# Redesigning a nanobody against a bacterial plasmid stabilization protein

The target is a bacterial plasmid stabilization system protein, or possibly one domain of it: MNIKLITTIEYNQTFSRAYKKLSLKEKILAEKREKIFRQNAFDPKLKTHKLKGKLKDYWLFSITYSHRILFKFTIKGKVLFYDIGDHDIYQ

The starting nanobody, numbered sequentially along its chain: QVQLQESGGGLVQSGGSLRLSCAASRNIARFLDLGWYRQAPGNQRELVASIDMDGITKYVDSVKGRFTISRDIAENTVYLQMNSLNPEDTAVYYCKGLLIRRNSGYDYWGKGTQVTVSS

Modelled complex:
């Protein structure tokens, strides 16, 4: 089983708007977790998991206990981040 | 609580136009999929048009070239522009939104708006 390094992260406009609304502390945590994600998207600290059913192509990983990033794998080494938040994504 | 409310339905002559609106109680930019469905008497509810987070649209063949789905994030509203209407378009039109709940997708539906196309 190969660990896929993430070489390119693209950002959906919804992600960018949500990111701008984060506190400084939340932004720092998101950047630290993004660095881990780039080295190994399946690092255990991230609790990366695939969504089910109608959302089967979407994935989540954790920034904090409450905050998650919604993303997809697009092509080799590339991902697209769709959103970041707590209640609106995780519920 | 997620609520979707349709408006803009009514009676229109064949060849005419209507624009349906769907106002959402949650930020529409966060819906993974937004769509319009319709149901005529005696038929099952069918997809008319949808738009996903990437802006990719889908249309049922019978409406391609005549209907356009769009969204306005600032007004928090999704639209269906319906042109060149014919009697076969007569139906109740429903707005649908897809959100994440408990790591799964949940569909939320509006209550519907009647569109009637006369000869």
């Amino acid at each position: 089983m190969n660990i896929k390094l993430i070489t390119t992260i693209e950002y959906n406009q919804t992600f960018s708007r949500a990111y701008k609304k984060l506190s400084l502390k939340e932004k720092i945590l998101a950047e630290k977790r993004e660095k881990i994600f780039r080295q190994n998207a399946f690092d255990p600290k991230l609790k990366t998991h695939k969504l089910k059913g109608k959302l089967k192509d979407y994935w989540l990983f954790s920034i904090t206990y409450s905050h998650r990033i919604l993303f997809k794998f697009t092509i080799k080494g590339k991902v697209l981040f769709y959103d970041i938040g707590d209640h609106d994504i995780y519920q | 609580q997620v609520q979707l409310q349709e408006s803009g339905g009514g009676l229109v002559q064949s060849g005419g136009s209507l624009r349906l609106s769907c106002a959402a109680s949650r930020n529409i930019a966060r819906f993974l999929d937004l769509g319009w469905y319709r149901q005529a008497p005696g038929n099952q509810r069918e997809l008319v048009a949808s738009i996903d987070m990437d802006g990719i649209t889908k249309y049922v063949d019978s409406v391609k070239g005549r209907f356009t789905i769009s969204r306005d994030i600032a007004e928090n509203t999704v639209y269906l522009q319906m042109n060149s209407l014919n009697p076969e378009d007569t139906a109740v039109y429903y707005c649908k939104g897809l959100l994440i709940r408990r790591n799964s997708g949940y569909d939320y539906w509006g209550k519907g708006t009647q569109v009637t196309v006369s000869s």

All structures and binding outcomes here are computed predictions, not measurements.

1. The first mutant makes the replacement Ala29→Phe in the nanobody's CDR1, and it comes out behind the starting design in the prediction. Alanine hydrogen-bonds through its backbone to Thr14, in a target helix. Phenylalanine keeps that bond and adds packing against the target's Thr14 and Arg17. The contacts show no obvious cost, though these polar residues may be a poor setting for a greasy ring. Alanine stays.

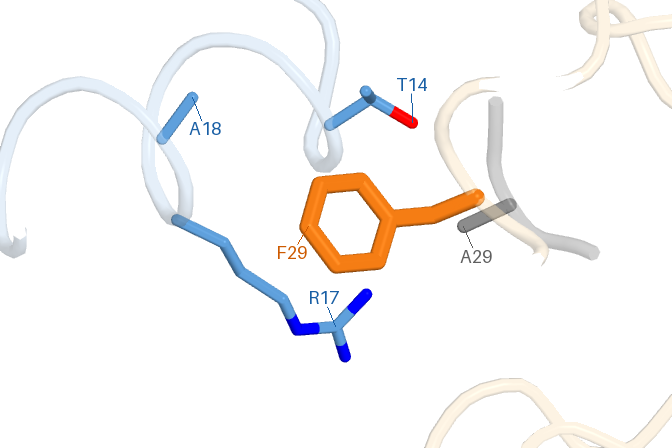
Ala29→Phe beside the target's Thr14, Arg17 and Ala18, with the old side chain gray, the new one orange and target residues blue. Dashes in these pictures mark polar contacts in a single prediction; the description keeps to bonds found in a majority of the models.

2. With Asp54→Asn in CDR2, the prediction is about level. Aspartate hydrogen-bonds to the target's Tyr82 and rests against it. Asparagine gives up the packing but keeps the bond and adds another to the target's Asn12. The site appears to accept a small polar group with or without a charge, and the starting sequence remains the working design.

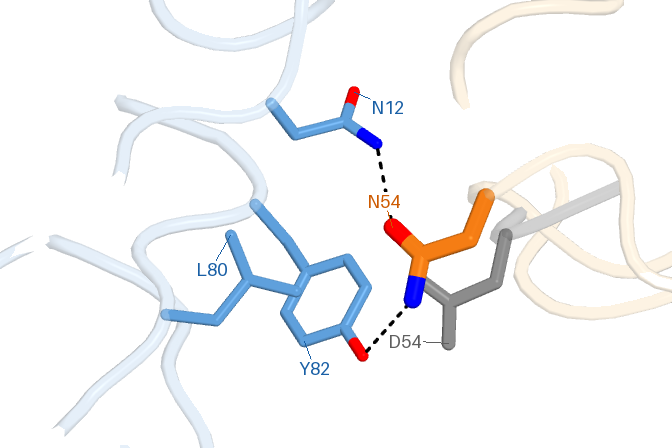
Asp54→Asn with the target's Asn12, Leu80 and Tyr82.

3. Two CDR3 replacements, Leu98→Pro and Asn103→Tyr, put this mutant far behind in the prediction. Leu98 normally lies against the target's Lys54 and Leu55, and Asn103 hydrogen-bonds to its His49, but the mutant has no reliable docked position. Proline could distort the base of the loop, and tyrosine could crowd a polar site. Either may be responsible, and neither is kept.

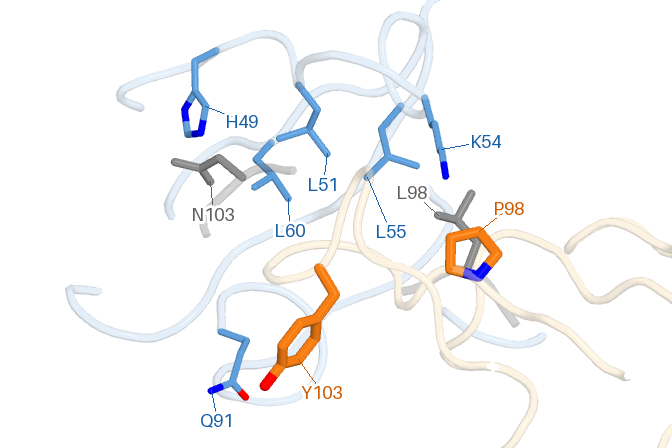
Leu98→Pro and Asn103→Tyr laid onto the earlier design's pose, near the target's His49, Leu51, Lys54, Leu55, Leu60 and Gln91.

4. Gly55→Asp in CDR2 and Arg102→Gly in CDR3 together come out ahead in the prediction. Nanobody position 55 has no consistent target contact before or after. Arg102 made a backbone-to-backbone hydrogen bond with the target's Gln91, whereas glycine's backbone bonds to the target's Arg68 and to the backbone of its His87. The nanobody's Leu99 also picks up target Tyr90, while its Arg30 and Leu32 lose packing on target Asp83 and Leu55, respectively. Glycine's flexibility plausibly lets the loop settle differently, although the two replacements cannot be credited separately. Both enter the working design.

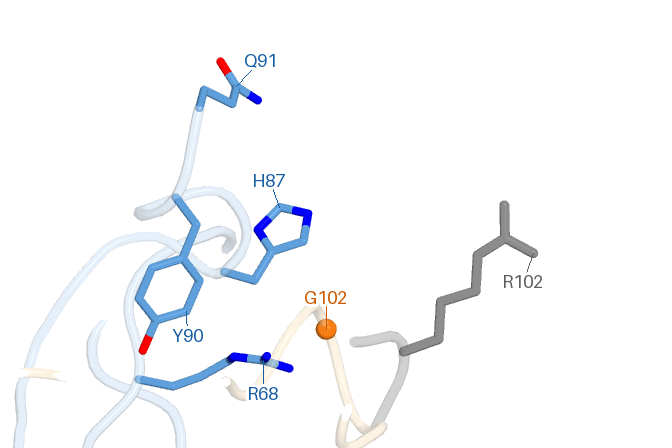
Arg102→Gly with the target's Arg68, His87, Tyr90 and Gln91.

5. The next mutant combines Arg26→Leu and Leu32→Gly in CDR1 and lands far behind the working design in the prediction. Arg26 had bonded to the backbone of the target's Gln91, and Leu32 had sat on its Tyr58 and Leu70. The model now cannot place the nanobody with confidence. Losing a hydrogen-bond donor and a hydrophobic anchor at once may be too much, and both replacements are dropped.

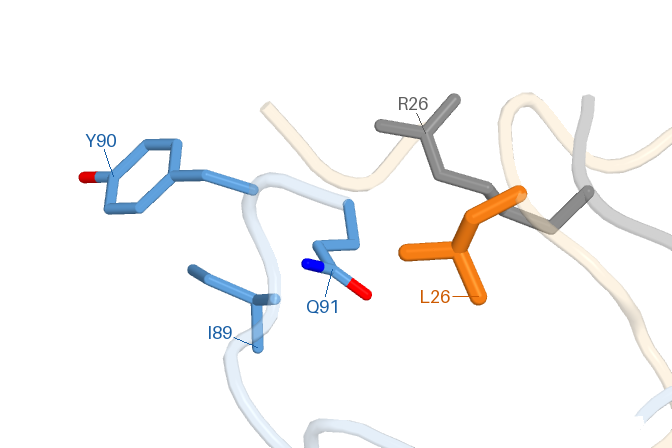
Arg26→Leu near the target's Ile89, Tyr90 and Gln91.

6. Leu32→Trp in CDR1, paired with Leu98→Tyr in CDR3, comes out far behind in the prediction. The two leucines cover a largely hydrophobic part of the target, the first touching Tyr58 and Leu70 and the second Lys54 and Leu55. With both enlarged, no dependable binding arrangement emerges. One or both rings may be too bulky for the space, so the leucines stay.

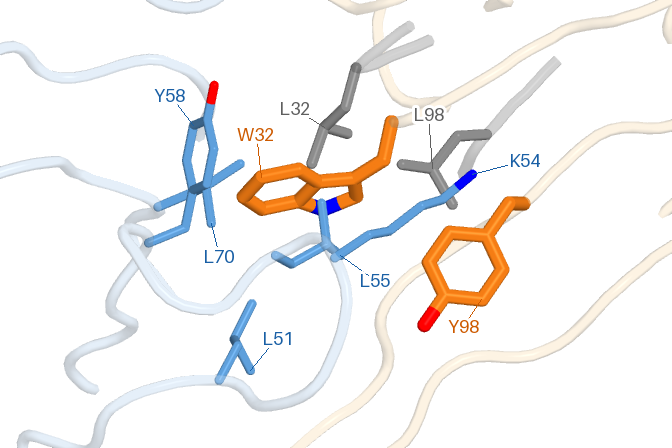
Leu32→Trp and Leu98→Tyr among the target's Leu51, Lys54, Leu55, Tyr58 and Leu70.

7. Combining Leu32→Arg in CDR1 with Asn103→Tyr in CDR3 leaves the mutant far behind in the prediction. The docking becomes too uncertain to read new contacts. Arginine would bring a charge to the target's Tyr58 and Leu70, where leucine packs, and tyrosine would disturb asparagine's hydrogen bonds to the target's His49 and Arg68. Both are plausible costs, and the working design is unchanged.

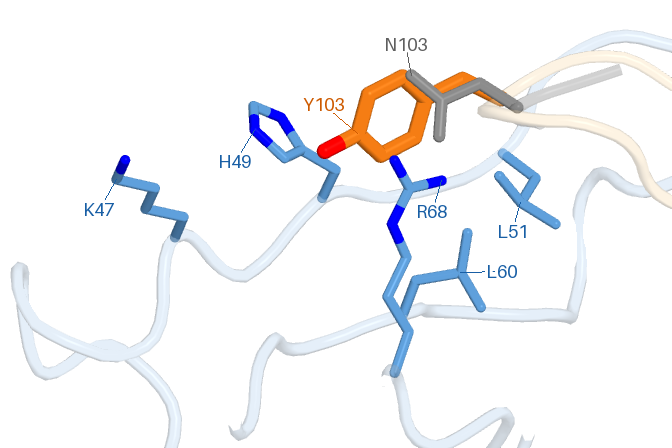
Asn103→Tyr near the target's Lys47, His49, Leu51, Leu60 and Arg68.

8. A mutant carrying Arg26→Leu in CDR1 and Ile100→Tyr in CDR3 falls behind in the prediction. Leu26 trades a hydrogen bond to the target's Gln91 backbone for packing on its Tyr90. Tyr100 keeps isoleucine's contacts with the target's Leu51 and Leu70 but exchanges Leu55 and Tyr90 for Leu60 and His87. The nanobody's Gly102 loses its bond to target His87, perhaps because the ring shifts the loop. The blame cannot be divided, and neither replacement is kept.

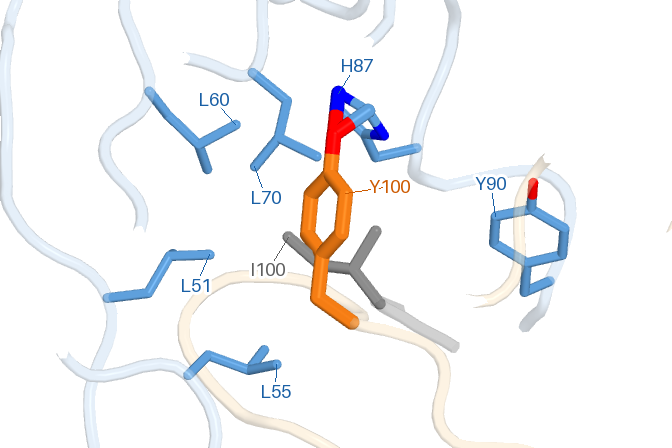
Ile100→Tyr with the target's Leu51, Leu55, Leu60, Leu70, His87 and Tyr90.

9. On its own, Gly105→Val in CDR3 comes out behind in the prediction. Glycine only grazes the target's Lys54 and Leu55, and valine only grazes its Leu51 and Lys52. Farther away, the nanobody's Arg30 shifts its packing from target Tyr90 to Asp83, its Leu32 moves from target Leu70 to Leu55, and its Met53 leaves target Thr14. A branched side chain may reshape the loop enough to tilt the whole interface. Glycine is retained.

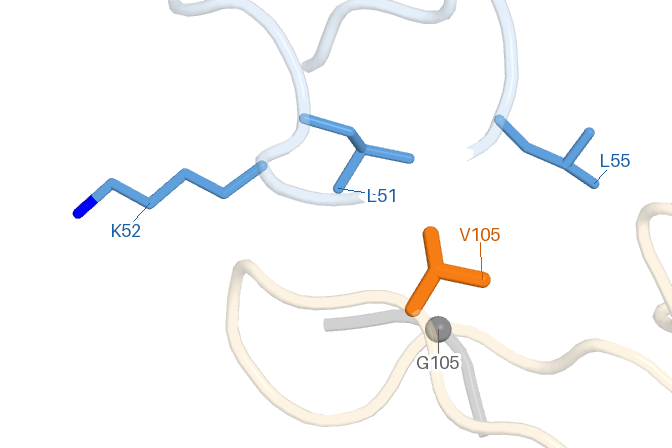
Gly105→Val beside the target's Leu51, Lys52 and Leu55.

10. The prediction puts Gly102→Ser, in CDR3, behind the working design. Glycine's backbone bonds to the target's Arg68 and His87 give way to a backbone bond with its Tyr90. The nanobody's Arg30 and Leu99 both come off that tyrosine, and its Arg26 loses the bond to target Gln91. Since this is the only replacement, it suggests that even a small side chain interferes with the loop's fit. Gly102 stays.

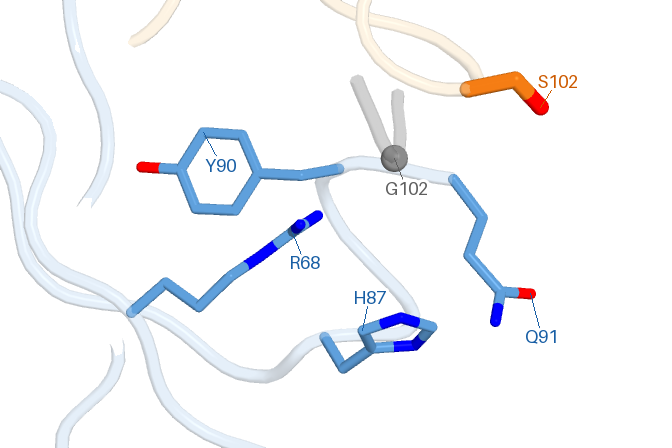
Gly102→Ser with the target's Arg68, His87, Tyr90 and Gln91.

11. Arg30→Asn in CDR1 and Gly102→Ile in CDR3 come out far behind in the prediction. Arg30 had formed a salt bridge with the target's Asp83, bonded to the backbone of its Ile84 and leaned on its Tyr90. The mutant finds no convincing placement. Asparagine lacks arginine's reach and charge, while isoleucine probably obstructs the backbone bonds Gly102 makes to the target's Arg68 and His87. Both are discarded.

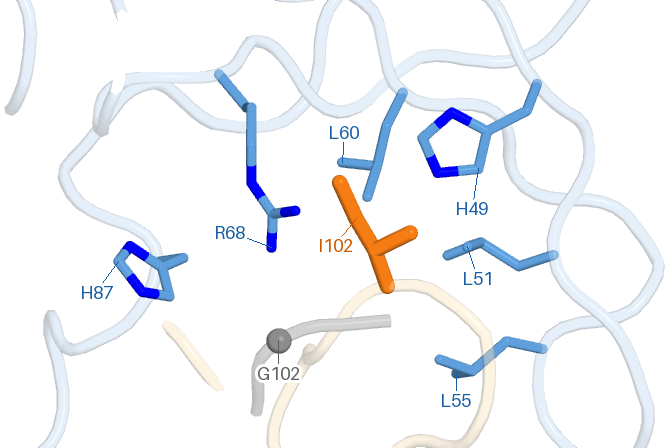
Gly102→Ile laid onto the earlier design's pose, near the target's His49, Leu51, Leu55, Leu60, Arg68 and His87.

12. With Leu32→Tyr in CDR1 and Ser104→Val in CDR3, the mutant trails far behind in the prediction. Tyr32 keeps the target's Leu70 but leaves its Tyr58, instead touching and hydrogen-bonding to its Asp83. Val104 packs on target Lys52, where serine only brushed target Leu55. Meanwhile, the nanobody's Ala29 and Met53 lose their contacts with target Thr14, and its Arg30 loses the bond to target Ile84. The new contacts seem to come at the expense of established ones, and the pair is set aside.

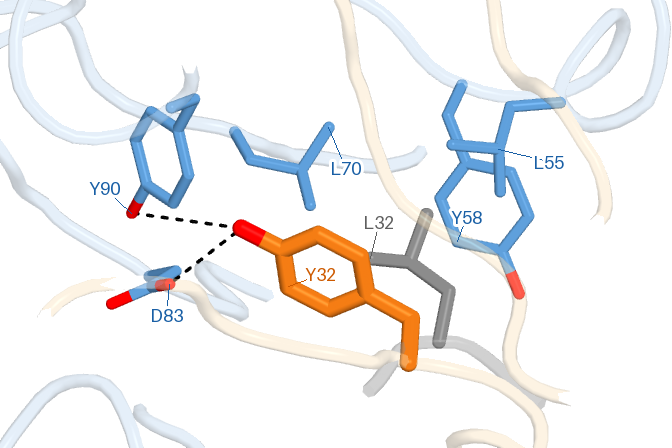
Leu32→Tyr with the target's Leu55, Tyr58, Leu70, Asp83 and Tyr90.

13. Neighboring CDR3 replacements, Gly102→Asp and Asn103→Lys, come out behind in the prediction. Asp102 loses the backbone bonds to the target's Arg68 and His87 and merely skims its Tyr90. Lys103 rests on target His49 without asparagine's hydrogen bonds to His49 and Arg68. A side chain at 102 again seems unwelcome, and a positive charge near the target's arginine may add to the cost. The working design stands.

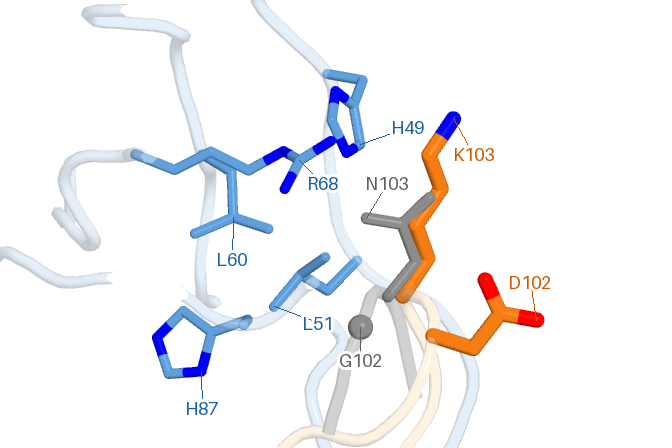
Gly102→Asp and Asn103→Lys with the target's His49, Leu51, Leu60, Arg68 and His87.

14. Leu32→Phe in CDR1 plus Asn103→Asp in CDR3 finishes roughly even in the prediction. Phe32 holds the target's Tyr58 and Leu70 and adds its Leu55. Asp103 keeps the bond to target His49 and loses the one to Arg68, while gaining packing on Leu51 and a backbone bond with Lys52. The nanobody's Ala29 and Met53 lose target Thr14, and its Arg30 loses target Ile84. Gains and losses may cancel, so a nonpolar ring at 32 is tolerable at least in this pairing. Neither replacement is adopted.

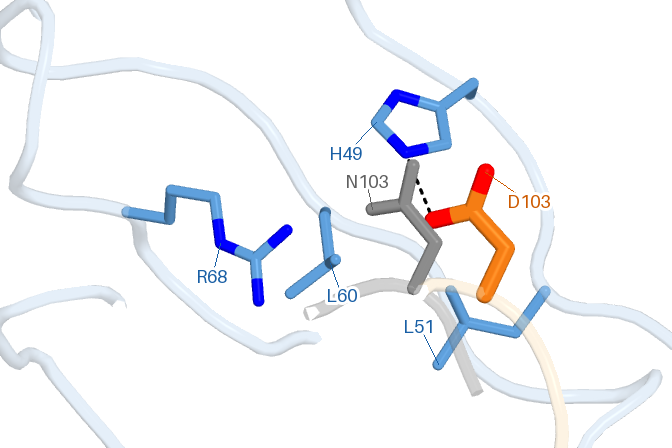
Asn103→Asp with the target's His49, Leu51, Leu60 and Arg68.

15. Ala29→Leu in CDR1, together with Ile100→Leu in CDR3, slips behind in the prediction. Leu29 preserves the backbone bond to the target's Thr14 and adds packing on its Arg17. Leu100 keeps the target's Leu51, Leu55 and Tyr90 and swaps Leu70 for Leu60. These contacts do not explain the decline, although phenylalanine at 29 also reached Arg17 and fared poorly. The pair is not carried forward.

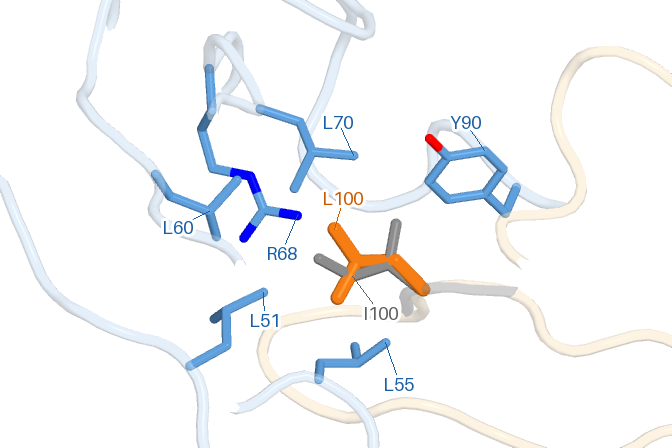
Ile100→Leu with the target's Leu51, Leu55, Leu60, Arg68, Leu70 and Tyr90.

16. The prediction places Met53→Arg in CDR2 with Asn103→Asp in CDR3 far behind. Methionine packed on the target's Thr14 and Tyr82 and bonded through its backbone to Asn12. Arginine stays on Tyr82 but abandons the other two, forming a salt bridge with target Asp83. Asp103 forms another with target Arg68, yet the nanobody's Ala29 and Gly102 lose their bonds to target Thr14 and His87. Asp103 was tolerated in mutant 14, so suspicion leans toward Arg53, without proof. Both are rejected.

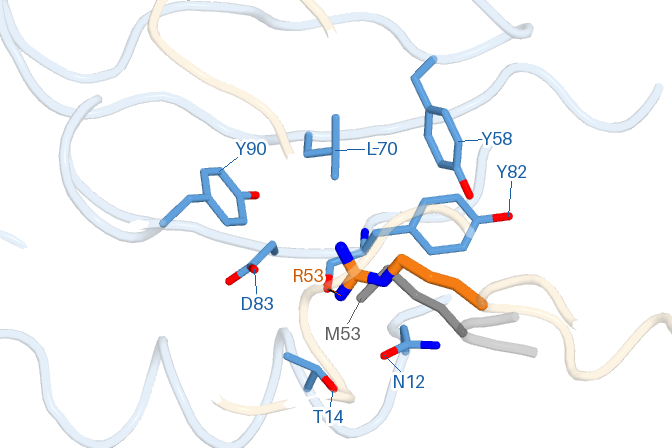
Met53→Arg with the target's Asn12, Thr14, Tyr58, Leu70, Tyr82, Asp83 and Tyr90.

17. Pairing Leu32→Tyr in CDR1 with Leu99→Val in CDR3 sends the mutant far behind in the prediction. Tyr32 again leaves the target's Tyr58 and bonds to its Asp83, while the shorter Val99 scarcely reaches the target's Tyr90, on which leucine packed. The nanobody's Ala29 and Gly102 lose their bonds to target Thr14 and His87. Given the milder result with phenylalanine, tyrosine's hydroxyl may draw the ring off the hydrophobic patch, though each mutant carries a second replacement. Both leucines remain.

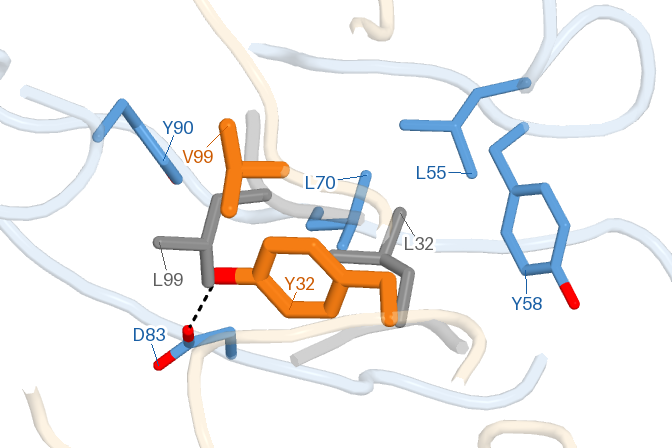
Leu32→Tyr and Leu99→Val with the target's Leu55, Tyr58, Leu70, Asp83 and Tyr90.

18. Arg101→Asn and Gly105→Leu, both in CDR3, come out far behind in the prediction. Position 101 makes only glancing contact, with the target's His87 and Tyr90 before and its Gln91 after. Leu105 packs on the target's Leu51 and Lys52, but the nanobody's Leu98 loses target Lys54, its Ile100 loses target Leu55, and its Gly102 loses target His87. As with valine, bulk at 105 may displace more useful contacts, though Asn101 could contribute. Neither is kept.

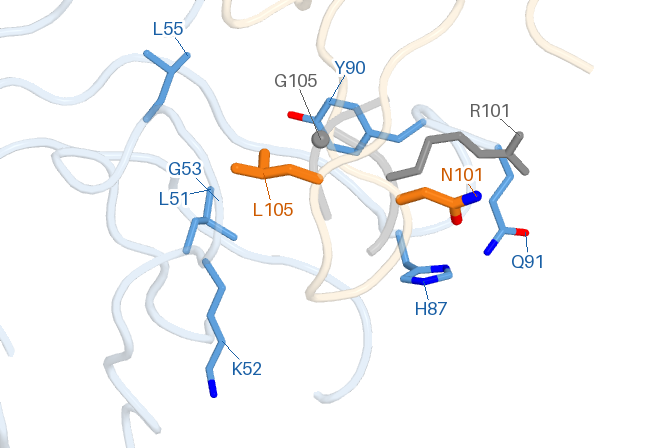
Arg101→Asn and Gly105→Leu with the target's Leu51, Lys52, Gly53, Leu55, His87, Tyr90 and Gln91.

19. The single CDR3 replacement Ile100→Leu comes out ahead in the prediction. Isoleucine touched the target's Leu51, Leu55, Leu70 and Tyr90, whereas leucine packs on its Leu55 and Leu60. Branching farther from the backbone may suit this hydrophobic cluster better, even with a narrower set of neighbors. The result also points to Ala29→Leu as the liability in mutant 15. Leu100 joins the working design.

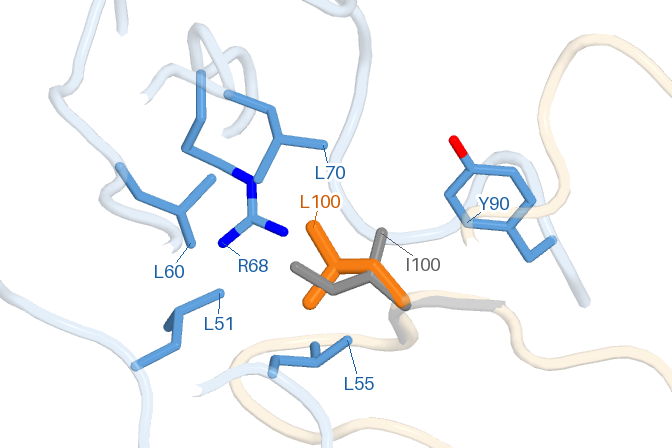
Ile100→Leu among the target's Leu51, Leu55, Leu60, Arg68, Leu70 and Tyr90.

The best design overall carries Gly55→Asp, Arg102→Gly and Ile100→Leu. It comes out far ahead of the start in the prediction, with moderate confidence in the modelled interface.

Its sequence is: QVQLQESGGGLVQSGGSLRLSCAASRNIARFLDLGWYRQAPGNQRELVASIDMDDITKYVDSVKGRFTISRDIAENTVYLQMNSLNPEDTAVYYCKGLLLRGNSGYDYWGKGTQVTVSS

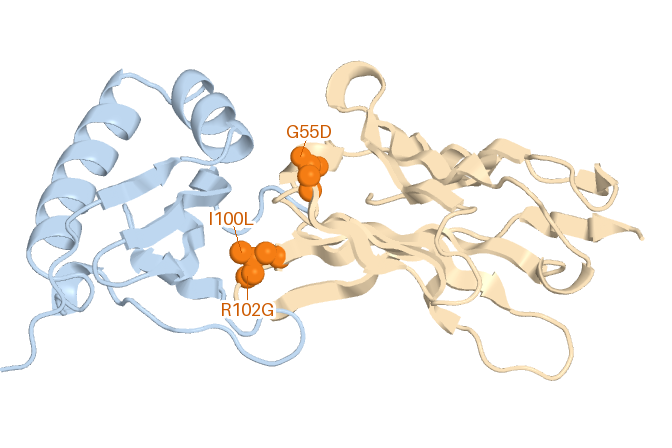
The whole final complex, with the target pale blue, the nanobody pale orange and side chains that differ from the start as orange spheres.

For this target, the predictions favor a core of medium-sized hydrophobic side chains. The nanobody's Leu32 covers target Leu55, Tyr58 and Leu70, its Leu98 lies on target Lys54 and Leu55, and its Leu100 meets target Leu55 and Leu60. On the flanks, its Leu99 rests on target Tyr90, and its Met53 on target Thr14 and Tyr82.

Around that core, the favored design keeps well-placed polar groups. The nanobody's Arg30 pairs with target Asp83, its Asp107 with target Lys54, and its Arg26 bonds to the backbone of the target's tail. Small polar residues suit nanobody positions 54 and 103, facing target Tyr82 and Arg68, respectively. The predictions also favor staying small elsewhere in the nanobody: alanine at 29, glycine at 105, and glycine at 102, whose backbone bonds to target Arg68 and His87.

The clearest things to avoid are larger side chains at those three positions. Glycine, arginine, tryptophan or tyrosine at nanobody position 32, proline or tyrosine at 98, arginine at 53 and tyrosine at 103 also look unfavorable, though the evidence comes only from double mutants. Extra packing or a new salt bridge does not reliably improve predicted binding here, especially when existing backbone hydrogen bonds are lost along the way.